# Fitting a minibinder to a YCII-related domain-containing protein

How does a small helical protein grip a surface that mixes greasy side chains, charges and exposed backbone? Covering nonpolar groups is generally favorable, but a polar group that gives up its water needs a new partner. This site on a YCII-related domain-containing protein poses that problem to an 81-residue minibinder.

Target sequence: MQFLVIARDGDDHEALQRRLAAREAHLALVEQMAKAAQHLYAAALLNDAGNMIGSVMICEFPSRDELDAWLAQEPYVKGNVWKQIEVIPCQVGPAFLRAKEV

Starting binder: SLSPSEEEEQKREIKRIIRLLEVLLKFIEEVKDEEIKERLRRITKDRIQFLKKNPNADVEIMDNKLRKLQDLLSQAMAEDP

Computed backbone of the complex, before any changes:
Amino acid sequence: MQFLVIARDGDDHEALQRRLAAREAHLALVEQMAKAAQHLYAAALLNDAGNMIGSVMICEFPSRDELDAWLAQEPYVKGNVWKQIEVIPCQVGPAFLRAKEV
Amino acid sequence: SLSPSEEEEQKREIKRIIRLLEVLLKFIEEVKDEEIKERLRRITKDRIQFLKKNPNADVEIMDNKLRKLQDLLSQAMAEDP
């Protein structure tokens, strides 16, 4: 099953330092999941000024329960970087499922 | 005019801003662009020194300046996929 995960960072004065403190572990996990083809896309969400305000992922898990278990171990969840998380089932268009054939 | 308890609260907020600036210096070292890193380092160090010498500085002004520095660091770090 494919899921759209939309996450928003906090807006307090310490939000950025929490993100930066967890950044190395988060990027390492995202790279590992991309290599395993479990994360199809990931991006930082930016405001108009280019500030990081959240994250978006399109990922594949057998069930919502397995996604939730994975999120519980995510460095931006454990580090209190993401204050709000929305999960929406989705299906990526066929043109975007061939990333590994290059 | 500020009461004595209000004046103490403003001094505590200035100390909090200094602490946040000191944490910011640590993460500025992770900026890859050397020109941006040096610029952010210099601005942040100068502001820490200013606030240590001026504990009665305007809290709202200094908070806005802190937020702008945080924004600049966020922009410098946002280039990673």

All structures and outcomes here are model predictions, not experimental measurements. Each candidate makes one replacement in the running best, initially the starting binder.

## D71N

Does binder position 71 need its charge? D71, in helix 3, rests against target N51 and hydrogen-bonds to it. D71N is predicted to be neutral and is not kept. The amide preserves both interactions, suggesting that the charge contributes little.

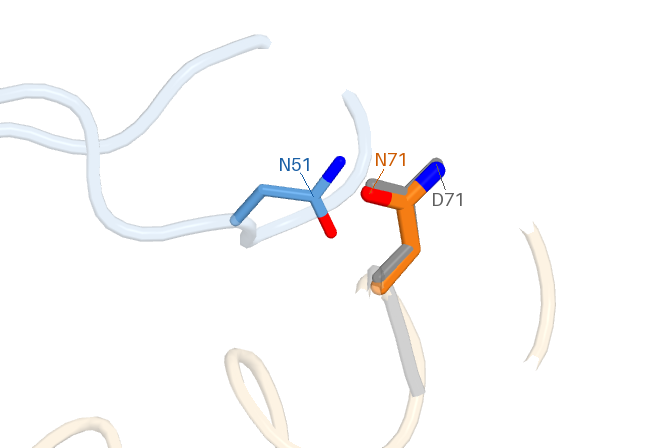
D71N beside target N51, with the old side chain gray, the new one orange and target residues blue. These views use one predicted model apiece and draw its polar contacts as dashes; the text goes by what most predictions agree on, which may be fewer bonds.

## L20E

What does an acid do in helix 1? Binder L20 only grazes target H13, E14 and Q17. L20E is level by the score, so leucine stays. The glutamate finds no lasting partner. Elsewhere, new contacts with target L46 and H26 may offset those lost with H13 and Q17.

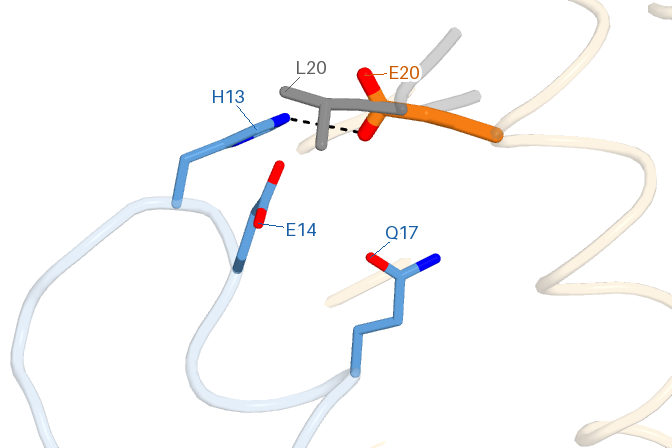
Binder replacement L20E with target H13, E14 and Q17.

## D63N

Can an amide stand in for binder D63, which lies against target H13 and hydrogen-bonds to it? D63N is predicted to be deleterious and is dropped. Asparagine still touches H13 but loses the hydrogen bond, a plausible cause, although contacts elsewhere also shift.

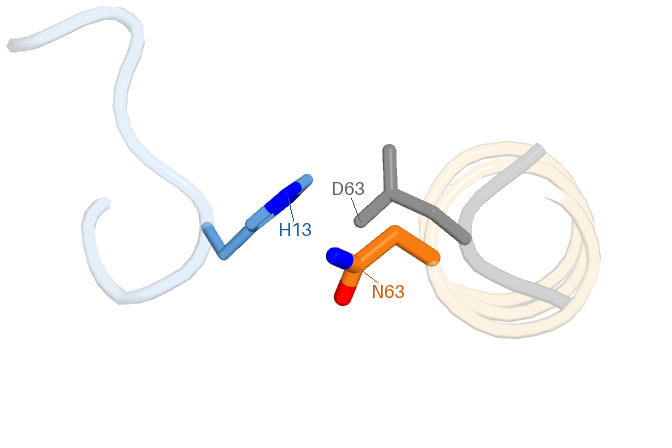
D63N beside target H13.

## M77F

How does a ring fare at the end of helix 3? Binder M77 sits against target L20 and R23. M77F is a predicted gain and becomes the running best.

Phenylalanine keeps those partners and adds target M52. Binder A78 shifts from M52 to target L46, and the backbone of binder P81 hydrogen-bonds to target H26. A broad, rigid ring probably fills this largely nonpolar patch better than a flexible methionine.

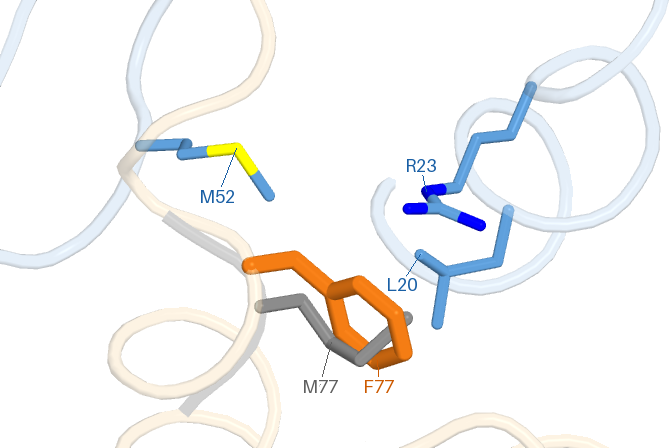
M77F among target L20, R23 and M52.

## D63Y

What if binder D63, the hydrogen-bonding neighbor of target H13, becomes aromatic? D63Y is superior by the score and joins F77 in the running best. Tyrosine lies against H13 without the hydrogen bond, so contact between the rings likely more than repays that loss.

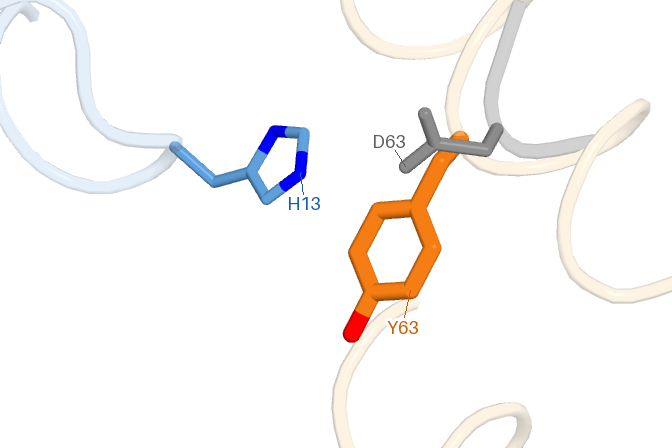
D63Y beside target H13.

## L24K

Is there a place for lysine at binder L24, a helix 1 residue with no consistent target partner? L24K brings a large predicted loss and is discarded. Lysine brushes target H13 and Q17, while binder Q70, F77 and A78 lose contacts with target H13, M52 and L46, respectively. New contacts at the binder's tail do not compensate. Leucine may support the helix packing that positions the interface.

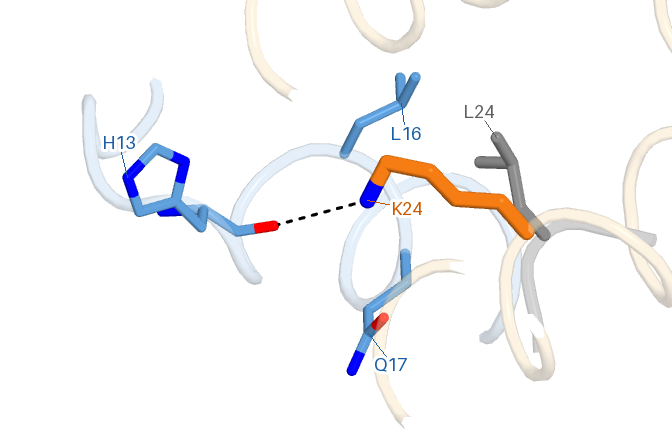
L24K with target H13, L16 and Q17.

## L20I

Does branching matter at binder L20, which skims target H13, E14 and Q17? L20I is predicted to be tolerated, without displacing the running best. Isoleucine settles more firmly against H13 and E14, but nonpolar contact with this polar edge apparently adds little.

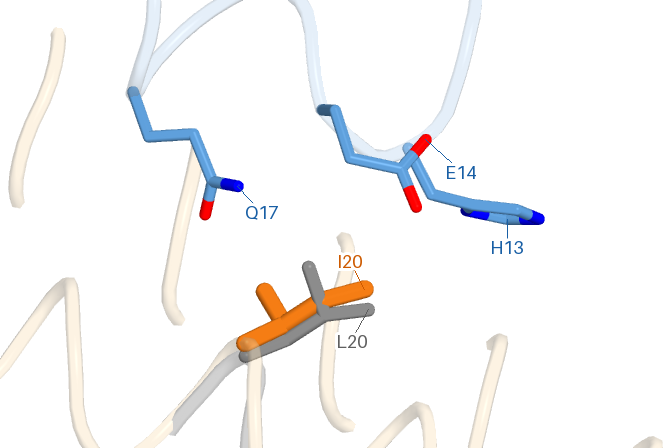
Binder replacement L20I with target H13, E14 and Q17.

## D71N alongside Y63 and F77

Does D71N behave differently with Y63 and F77 in the binder? D71 still touches and hydrogen-bonds to target N51. The replacement is again predicted to be neutral, and aspartate stays. This time asparagine keeps the contact without the hydrogen bond, suggesting that this bond is dispensable too.

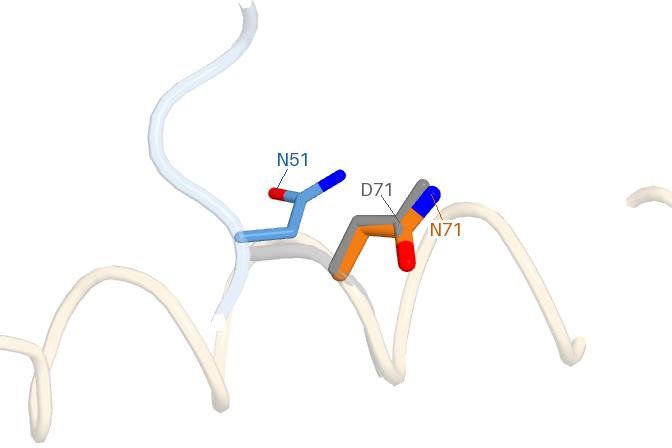
D71N beside target N51.

## V23T

Would a hydroxyl suit binder position 23, where valine in helix 1 meets target Q17? V23T leaves predicted affinity about unchanged and is not carried forward. Threonine makes the same contact, probably because its shape is so close to valine's.

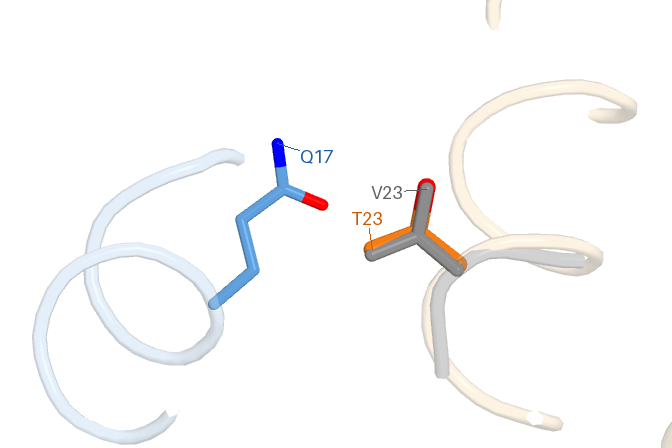
V23T beside target Q17.

## F27W

What about a larger ring in helix 1? Binder F27 lies across target Q17, L20 and A21. F27W is inferior by the score, so phenylalanine remains. Tryptophan keeps target L20 and A21 but loses Q17, perhaps because its bulk sits differently along the target helix.

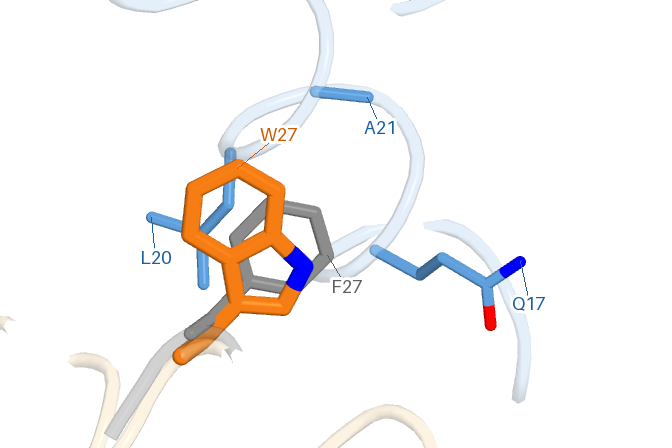
F27W with target Q17, L20 and A21.

## S74T

What does an extra methyl group do at binder S74? This helix 3 serine nestles against target L16 and N51 and hydrogen-bonds to the backbone of target M52. S74T is predicted to be severely damaging and is rejected.

Threonine retains the hydrogen bond and the L16 contact, but leans on M52 instead of N51. Binder Q75 loses target G50, F77 loses target M52, and P81 loses a backbone hydrogen bond to target R19. The site seems too tight for the methyl, which may push neighboring residues out of place.

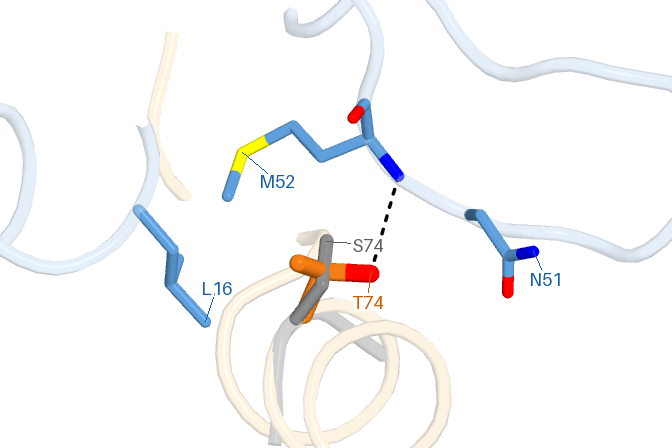
S74T among target L16, N51 and M52.

## F77L

Can leucine do the job of binder F77, which spans target L20, R23 and M52? F77L is expected to reduce affinity, and the ring stays. Leucine touches target L20 and its backbone hydrogen-bonds to R23, but the packing against R23 and M52 is gone. Like methionine, it appears to cover too little of the patch.

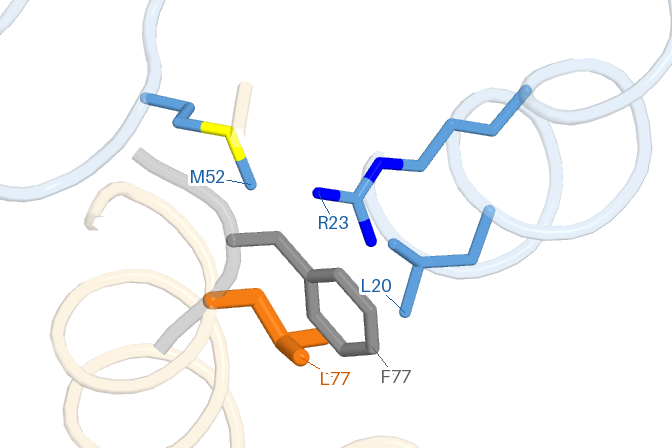
F77L among target L20, R23 and M52.

## R67Y

How does tyrosine fare at binder R67, which hydrogen-bonds from helix 3 to the backbone of target D11? R67Y is a predicted loss and is set aside. That bond disappears, and Y67 takes over target H13 from binder Y63. The tyrosines seem to compete for the same histidine.

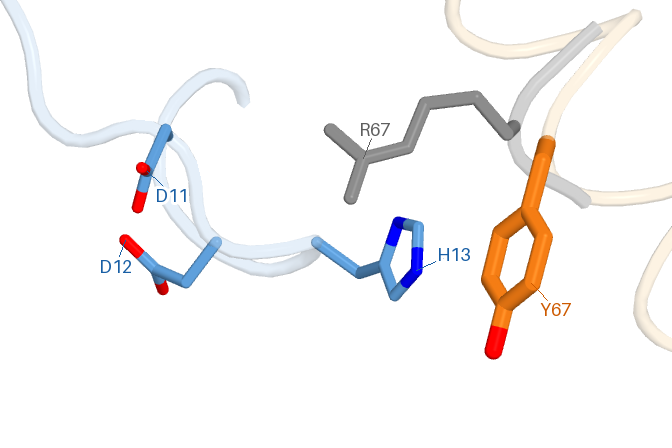
R67Y with target D11, D12 and H13.

## Y63R

Could arginine take the place of binder Y63 against target H13? By the score, Y63R is far inferior, so tyrosine is retained. Arginine makes no stable contact with the target, perhaps because its flexible, charged chain prefers water.

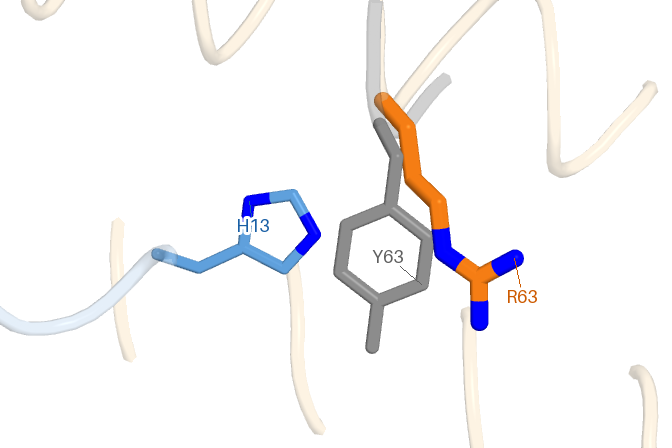
Y63R with target H13.

## Y63N

What happens with a small, neutral side chain where binder Y63 meets target H13? Y63N is predicted to be strongly deleterious and is not adopted. In this background asparagine has no persistent target contact, probably because it lacks the ring's reach and surface.

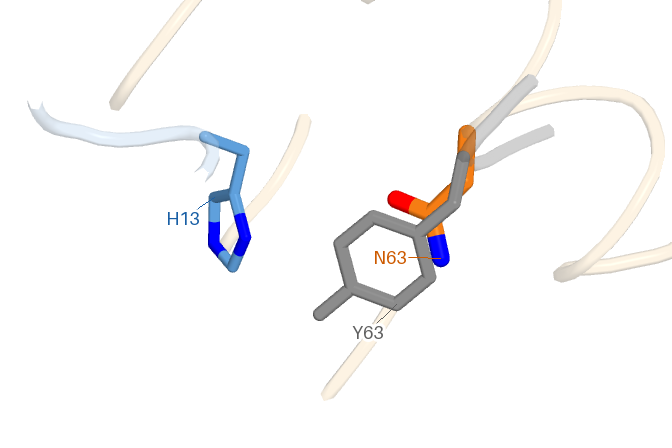
Y63N with target H13.

## L20E alongside Y63 and F77

How does L20E fare now that the binder carries Y63 and F77? Binder L20 still lightly contacts target H13, E14 and Q17. This time the replacement is predicted to be damaging, and leucine stays. Glutamate merely brushes H13. Repulsion from target E14 is possible, but the contacts do not explain why the earlier candidate is neutral.

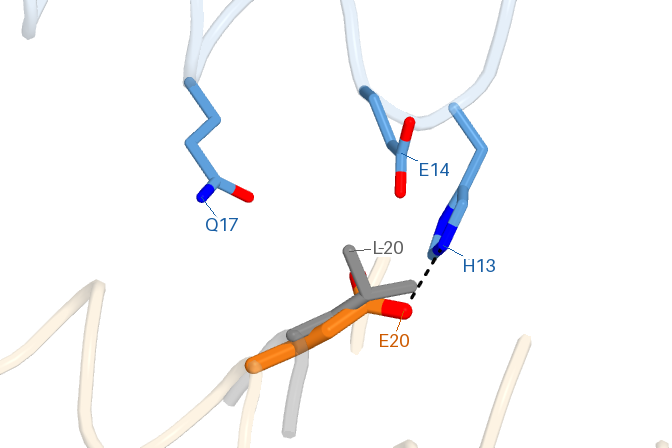
Binder replacement L20E with target H13, E14 and Q17.

## Y63E

Can an acid substitute for the ring of binder Y63 on target H13? Y63E is expected to reduce affinity sharply and is discarded. Glutamate hardly reaches the histidine, and a new contact between binder P81 and target L27 does not compensate. Losing the aromatic surface is again the likely cost.

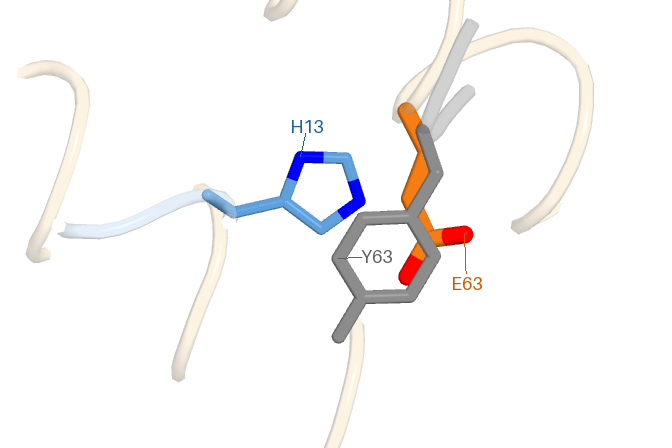
Y63E with target H13.

## The resulting design

The overall best carries M77F and D63Y. It is far superior to the start by the score, and its interface is predicted with confidence.

Final binder: SLSPSEEEEQKREIKRIIRLLEVLLKFIEEVKDEEIKERLRRITKDRIQFLKKNPNADVEIMYNKLRKLQDLLSQAFAEDP

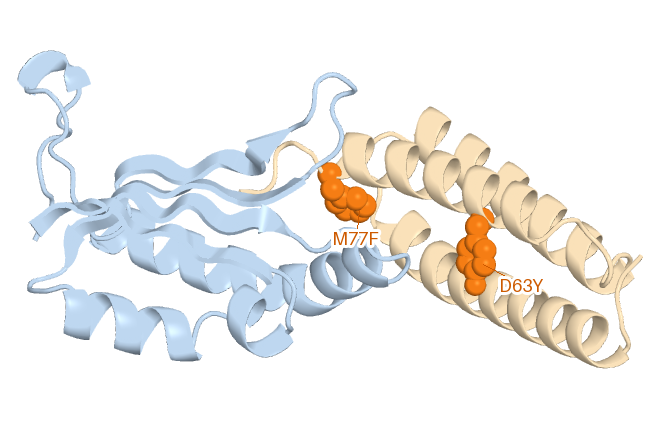
The final complex, with the target pale blue, the binder pale orange and the side chains from D63Y and M77F as orange spheres.

## What this target wants from a binder

The predictions favor an interface carried by helix 3, with an aromatic residue toward each end: binder Y63 against target H13, and binder F77 across target L20, R23 and M52. Between them, they favor a small serine at 74 bonded to the backbone of target M52, and arginine at 67 reaching the backbone of target D11. Binder Q70, L73, Q75 and D80 also meet the target, and binder E30 forms a salt bridge with target R23, but no candidate tests these positions.

In helix 1, the predictions favor phenylalanine at 27 and leucine at 24, the latter probably as internal support. They tolerate the conservative binder replacements L20I, V23T and D71N. They disfavor charged or small polar side chains at 63, lysine at 24, glutamate at 20 in the final background, a competing ring at 67, extra bulk at 27 or 74, and giving up the ring at 77.